Designing a minibinder against an alphaproteobacterial toxin

A helical tryptophan is the most distinctive residue at this site on the target, a toxin from Alphaproteobacteria. Around it lie alanines, larger aliphatic side chains and some charges.

Target: MPEGKLERYRLTLAAQADLAAIWIYTAETWSAAQAEAYVGGIRRTLDLLLAHPLMARERTEIDPPVRIHRHRAHLIVYRVEAPYLVVIRIRHGHEDWLEDPYGGAGES

Starting 72-residue binder: SQKLRNLLGIVKAYIEANPAEFAERVLAKSIPESVKLVQSLYRFVYGEEVSAADARDFVEGVKEIAREKVAQ

Folding the sequences together gives this model.
């Protein structure tokens, strides 16, 4: 199998919470349909990252190192831990994600 | 289920972190509307469907949390 190809992605509990918060905020601010569309877009972007997990550079200034890919207003913070693409967080681009990319929560 | 317990904790944290007006809107929604919203939220977090019965039980838990928030 190609070394850069992963079989599946896995969201940490913190990333699941991030996804839920995006849905709740979007549904409350605009509509449930727009929340569905935005979250659906995030999941399709995760499929892209599964196919090309190394497209974002590894950010070694962060410990442990992460890769960061932008989806619209949000940043997908992830690691490659074969055979998984591990989504650590899904942060808003205007948050201080460099100061706290793990958000005090890692994979348990 | 563990997934519903996890989601309840997430929603609880969201209610507690936001102004009481959000909790008031949660309380104002009808049970049928709330059930549909929960089913949608659960589907998007877990990629699975949740029964209307389990969603209704979840909504009862959420409304209890919202009442506590408003009472603060």
């Amino acid at each position: 199998m190609p070394e850069g190809k992963l079989e599946r992605y896995r969201l940490t509990l913190a990333a699941q919470a991030d996804l839920a918060a995006i849905w709740i905020y979007t549904a409350e601010t605009w509509s449930a349909a727009q929340a569905e569309a935005y979250v659906g877009g995030i999941r399709r972007t995760l499929d892209l990252l599964l196919a090309h997990p190394l497209m974002a550079r590894e950010r070694t200034e962060i410990d442990p190192p992460v890769r960061i890919h932008r989806h619209r207003a949000h940043l997908i913070v992830y690691r490659v831990e074969a055979p998984y693409l591990v989504v650590i967080r899904i942060r808003h681009g205007h948050e201080d994600w460099l100061e706290d990319p793990y958000g005090g929560a890692g994979e348990s | 289920s563990q997934k519903l317990r996890n989601l309840l904790g997430i929603v609880k944290a969201y209610i507690e972190a936001n102004p009481a007006e959000f909790a008031e809107r949660v309380l104002a929604k009808s049970i049928p509307e709330s059930v549909k919203l929960v089913q949608s939220l659960y589907r998007f977090v877990y990629g699975e469907e949740v029964s209307a019965a389990d969603a209704r039980d979840f909504v009862e838990g959420v409304k209890e949390i919202a009442r506590e928030k408003v009472a603060q």

All structures and changes in binding here are computed predictions, not measurements. Each design applies swaps to the template, meaning the best binder so far. Swapped residues always belong to the binder.

1. Tyr14Gln, Arg25Lys and Phe44Trp replace residues that meet, respectively, the target's Ala21 and Ile24, its Glu28, and its Trp23 and Val39. Together they probably impair binding severely. The model cannot place the binder reliably, so contacts offer no explanation.

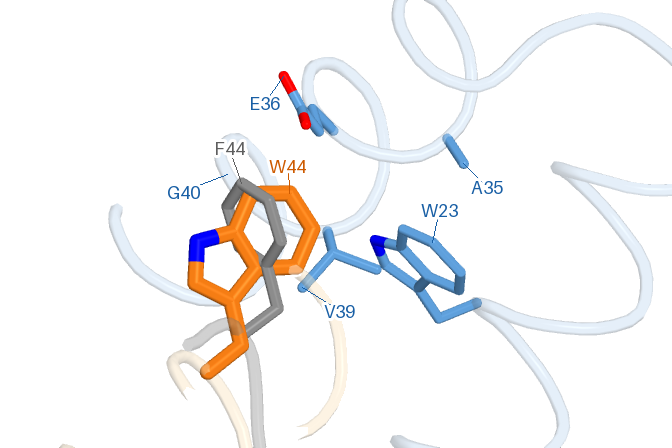
Phe44Trp near target Trp23, Glu36 and Val39, with the old side chain gray, the new one orange and target residues blue. These views use one predicted model apiece and draw its polar contacts as dashes; the text follows the consensus of the predictions, so the two can differ.

2. Arg25Gln removes the charge paired with target Glu28, while Leu41Ile and Phe44Tyr alter two neighbors of target Trp23. The way I see it, this is a large predicted loss for binding. No dependable complex emerges, and I can't single out a swap.

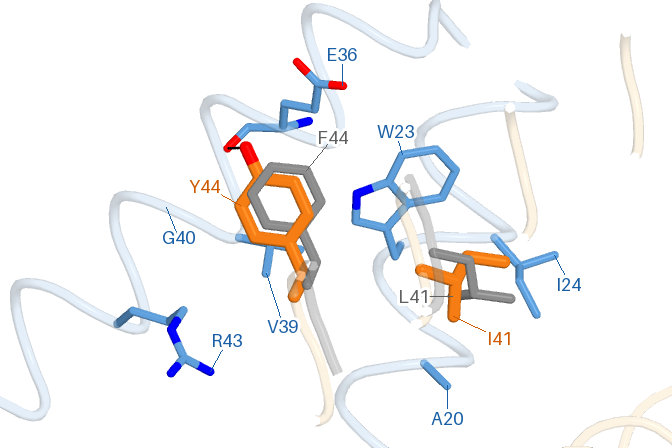
Phe44Tyr and Leu41Ile near target Ala20, Trp23 and Val39.

3. Leu41Val shortens a side chain resting against target Ala20 and Trp23. Swapped into the template, it sharply impairs predicted binding, and the binder's placement becomes uncertain. Valine has less reach and suits helices less well, so leucine's particular shape may matter here.

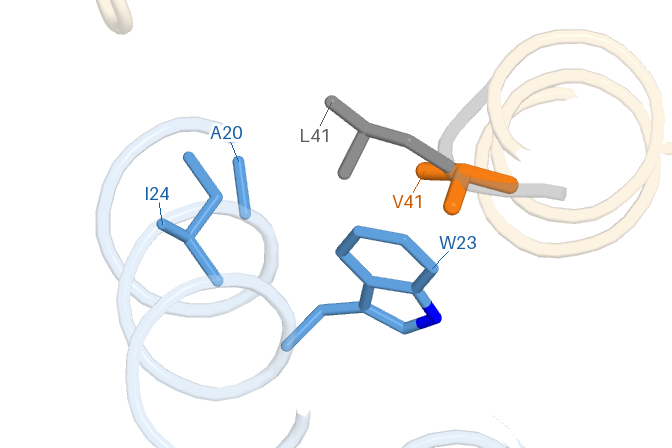
Leu41Val, laid onto the template's pose, with target Ala20, Trp23 and Ile24.

4. Ile10Phe enlarges a first-helix residue that touches target Ala17. Put simply, it is predicted to make the binder stick more tightly. The ring spans the target's Leu13, Gln16 and Ala17, and that wider coverage may explain the gain, even though the binder's Arg25 and Lys29 lose their salt bridges to Glu28. This becomes the template.

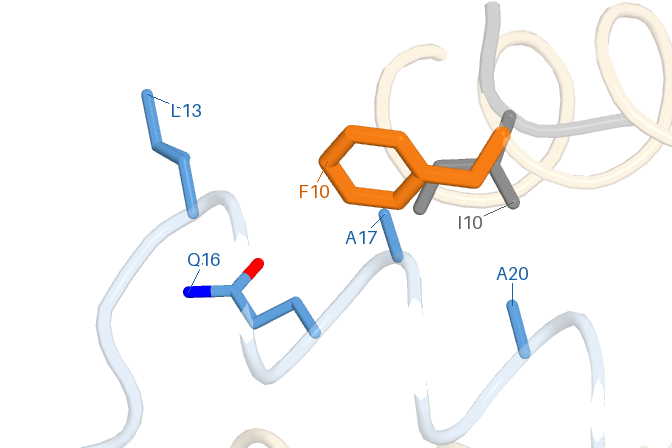
Ile10Phe with target Leu13, Gln16, Ala17 and Ala20.

5. Next come Arg25Asn, Phe44Tyr and Val45Arg. Arg25 now only grazes target Glu28, Phe44 sits among target residues including Tyr9, Leu19, Val39 and Leu46, and Val45 meets target Gln16. In this variant, the modelled interaction is greatly weakened, with no trustworthy docking. Adding a hydroxyl and a charge to a largely greasy contact could be responsible.

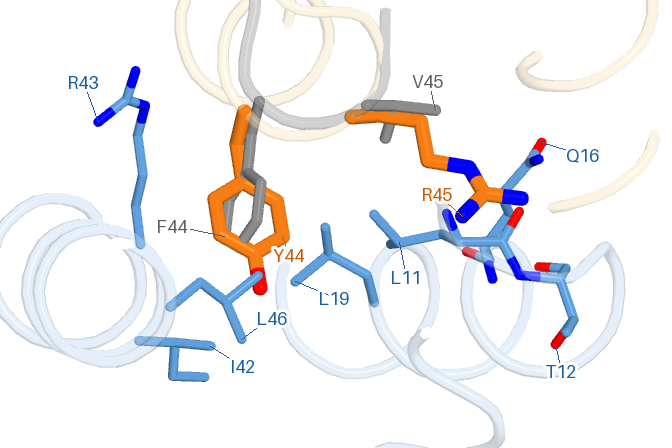
Phe44Tyr and Val45Arg, laid onto the template's pose, near target Gln16, Leu19 and Arg43.

6. Lys29Glu reverses a charge beside target Glu28, and Leu37Tyr and Leu41Lys replace leucines lying against target Trp23. The trio probably impairs binding badly. The model finds no convincing arrangement, so charge repulsion, crowding and a buried lysine are only guesses.

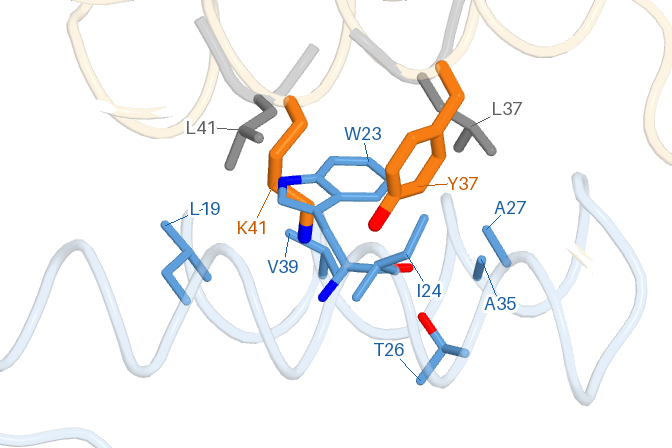
Leu37Tyr and Leu41Lys, laid onto the template's pose, near target Leu19, Trp23 and Ala27.

7. Phe10Leu removes the ring over target Leu13, Gln16 and Ala17, Phe22Leu removes the one against target Ile24, Tyr25 and Glu28, and Arg25Gln changes a marginal Glu28 contact. I read this as a major loss for predicted binding. The complex is too uncertain to interpret, though lost aromatic surface is a plausible cause.

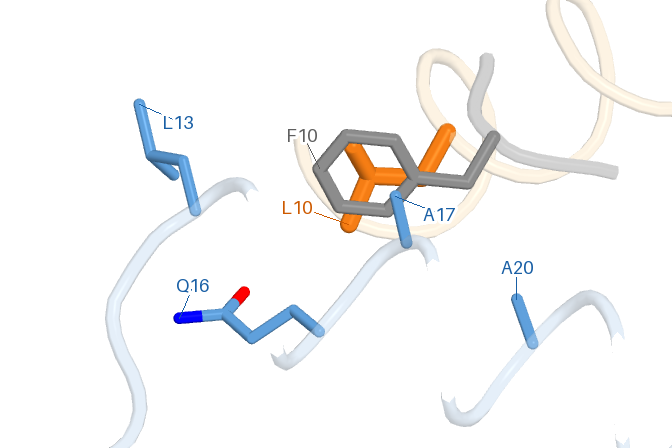
Phe10Leu with target Leu13, Gln16, Ala17 and Ala20.

8. Phe10Tyr adds a hydroxyl near target Leu13, Tyr14Gln removes a ring from target Ala21, Ile24 and Tyr25, and Val26Ala trims a neighbor of target Glu28. Swapped into the template, they impair predicted binding. Tyr10 trades Leu13 for Ala20, Gln14 misses Tyr25, and Ala26 makes a backbone hydrogen bond with Glu28. Thinner hydrophobic contact may be the cost.

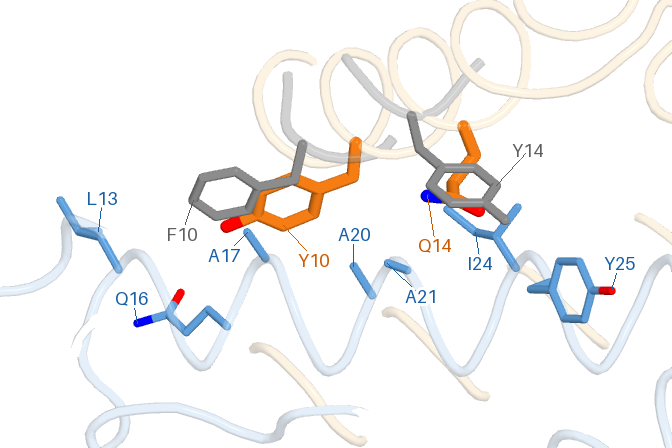
Phe10Tyr and Tyr14Gln with target Leu13, Ala17, Ala21, Ile24 and Tyr25.

9. Gly47Leu adds a side chain at a loop position with no lasting target contact. Put simply, the binder is expected to stick far less tightly. Leu47 does reach target Tyr9, so the new contact doesn't explain the drop. Perhaps the loop needs glycine's flexibility in this template.

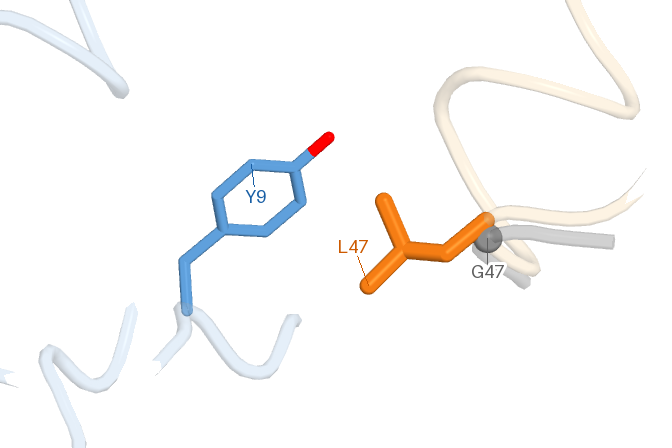
Gly47Leu beside target Tyr9.

10. Phe22Ile replaces the second-helix ring lying against target Ile24, Tyr25 and Glu28. In this variant, the computed interaction is much weaker. Ile22 makes no sustained target contact, and new contacts elsewhere fail to compensate. The position seems to need phenylalanine's reach and flat face.

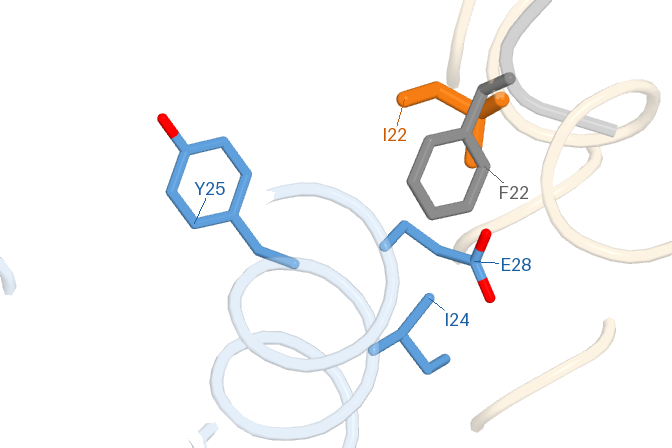
Phe22Ile with target Ile24, Tyr25 and Glu28.

11. Tyr14Leu changes the contact with target Ala21, Ile24 and Tyr25, Leu41Phe the one with target Leu19 and Trp23, and Phe44Tyr the ring near target Tyr9 and Val39. This probably impairs binding heavily. No reliable binding geometry appears, leaving the cause open.

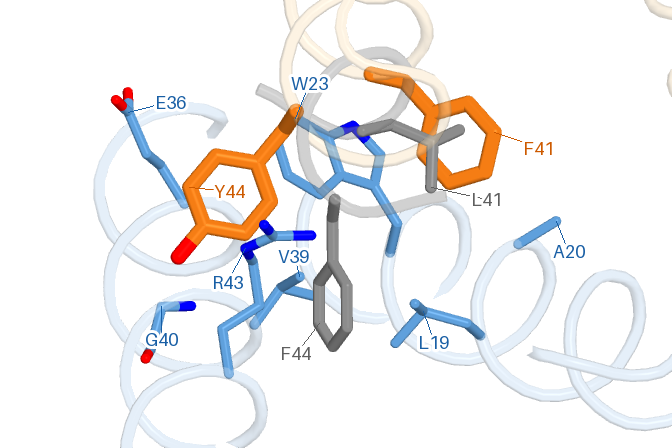
Phe44Tyr and Leu41Phe near target Leu19, Trp23 and Val39.

12. Phe44Ser removes the ring nestled among target Tyr9, Leu19, Val39 and their neighbors, while Gly47Leu and Lys63Arg change residues without stable target contacts. The way I see it, this is a large predicted gain for binding. The binder shifts: Ser44 hydrogen-bonds to target Trp23 and touches Val39, Leu47 lies against target Arg43, and Arg63 stays out of contact. Both salt bridges to target Glu28 return. Since Gly47Leu alone was unfavorable, the smaller residue 44 may permit a seating that suits the leucine, but no design isolates it. All three swaps enter the template.

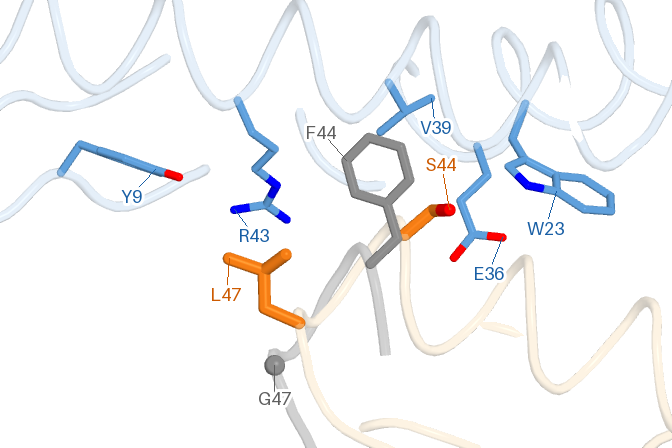
Phe44Ser and Gly47Leu, with the old binder laid onto the new pose, near target Trp23, Val39 and Arg43.

13. Tyr14Ile changes the ring over target Ala21 and Ile24, Leu37Val shortens a contact with target Trp23, and Tyr46His alters a residue brushing target Gln16 and Arg43. Swapped into the template, they strongly impair predicted binding. Ile14 and Val37 keep their partners, and His46 still skims Gln16. However, binder Ser40 loses its hydrogen bond to Trp23 and binder Arg43 its salt bridge to target Glu36, suggesting a disturbed third helix.

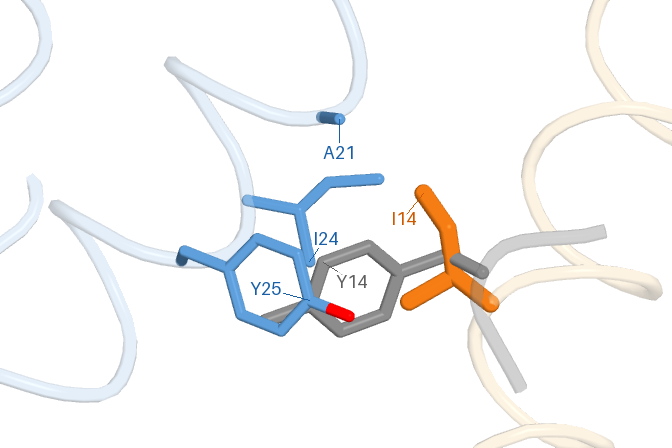
Tyr14Ile with target Ala21, Ile24 and Tyr25.

14. Leu37Met changes a side chain leaning on target Trp23. Put simply, the binder is predicted to stick about as before. Met37 keeps that contact, presumably because it is similarly large and nonpolar. The template retains leucine.

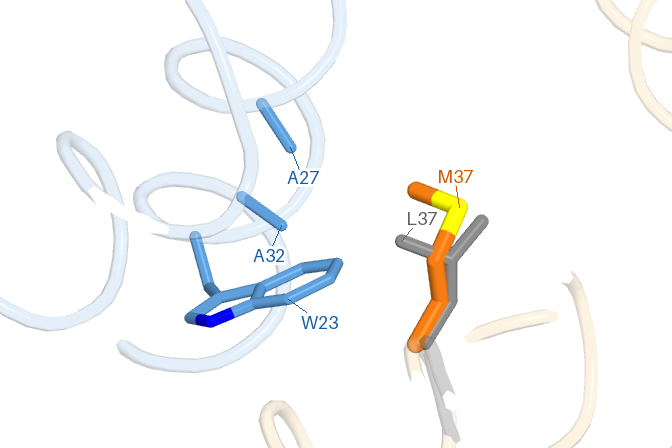
Leu37Met with target Trp23, Ala27 and Ala32.

15. Tyr14Phe drops a hydroxyl near target Ala21 and Ile24, Leu37Val shortens a neighbor of target Trp23, and Leu41Tyr enlarges the residue against target Ala20 and Trp23. In this variant, the predicted interaction is greatly weakened. Phe14 adds target Tyr25, Val37 keeps Trp23, and Tyr41 trades Ala20 for Val39. Binder Ser40 loses Trp23 and binder Arg25 its Glu28 salt bridge, so the fit around the tryptophan may be upset.

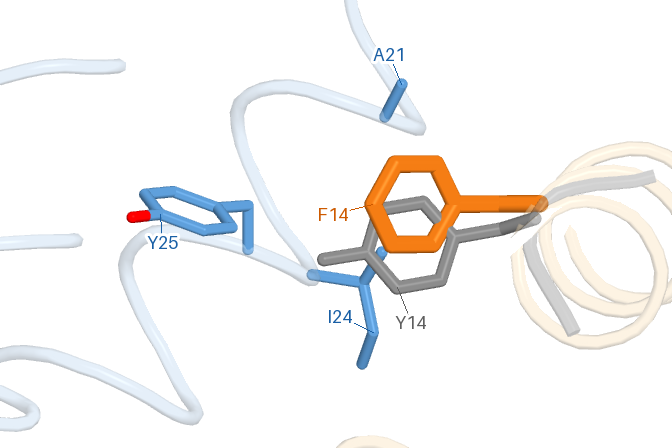
Tyr14Phe with target Ala21, Ile24 and Tyr25.

16. Phe10Ala removes the ring covering target Leu13, Gln16, Ala17 and Ala20, Ala20Asn changes a noncontacting binder residue, and Leu47Gly removes the side chain against target Arg43. This probably makes little difference to binding. Ala10 touches only Ala17, Asn20 stays uninvolved, and Gly47 hardly reaches Arg43. Binder Asn6 now meets Leu13 and hydrogen-bonds to Gln16, perhaps compensating. Neither Phe10 nor Leu47 looks indispensable in this setting, but the template stays unchanged.

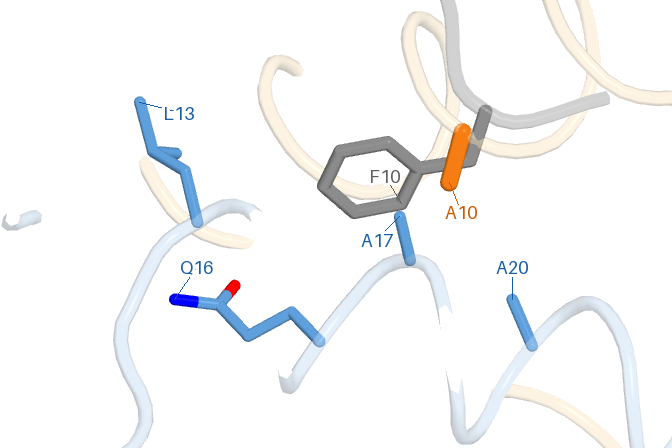
Phe10Ala with target Leu13, Gln16, Ala17 and Ala20.

The best binder is design 12, carrying Ile10Phe, Phe44Ser, Gly47Leu and Lys63Arg. It has a confidently modelled interface and is predicted to bind far better than the starting design.

Final binder: SQKLRNLLGFVKAYIEANPAEFAERVLAKSIPESVKLVQSLYRSVYLEEVSAADARDFVEGVREIAREKVAQ

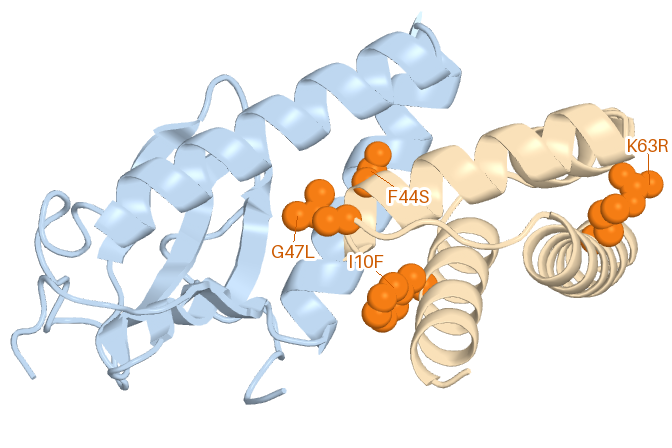
The final complex, target pale blue and binder pale orange, with side chains that differ from the start as orange spheres.

For this target, the predictions favor surrounding its Trp23 with leucine at binder position 41, leucine or methionine at 37, and hydrogen-bonding serines at 40 and 44, though the serines were never tested singly. They favor binder Phe22 against target Ile24 and Glu28, with Tyr14 alongside over Ala21 and Ile24. Phenylalanine at 10 usefully covers the target's Leu13 to Ala20 stretch but appears replaceable. In the best model, binder Arg25 and Lys29 pair with target Glu28, and binder Arg43 with target Glu36.

The clearest things to avoid are valine at 41, isoleucine at 22, and Gly47Leu on its own while Phe44 remains. Larger rings at 44, valine at 37 and replacements for Tyr14 also fare poorly in the predictions, but only ever in combination with other swaps.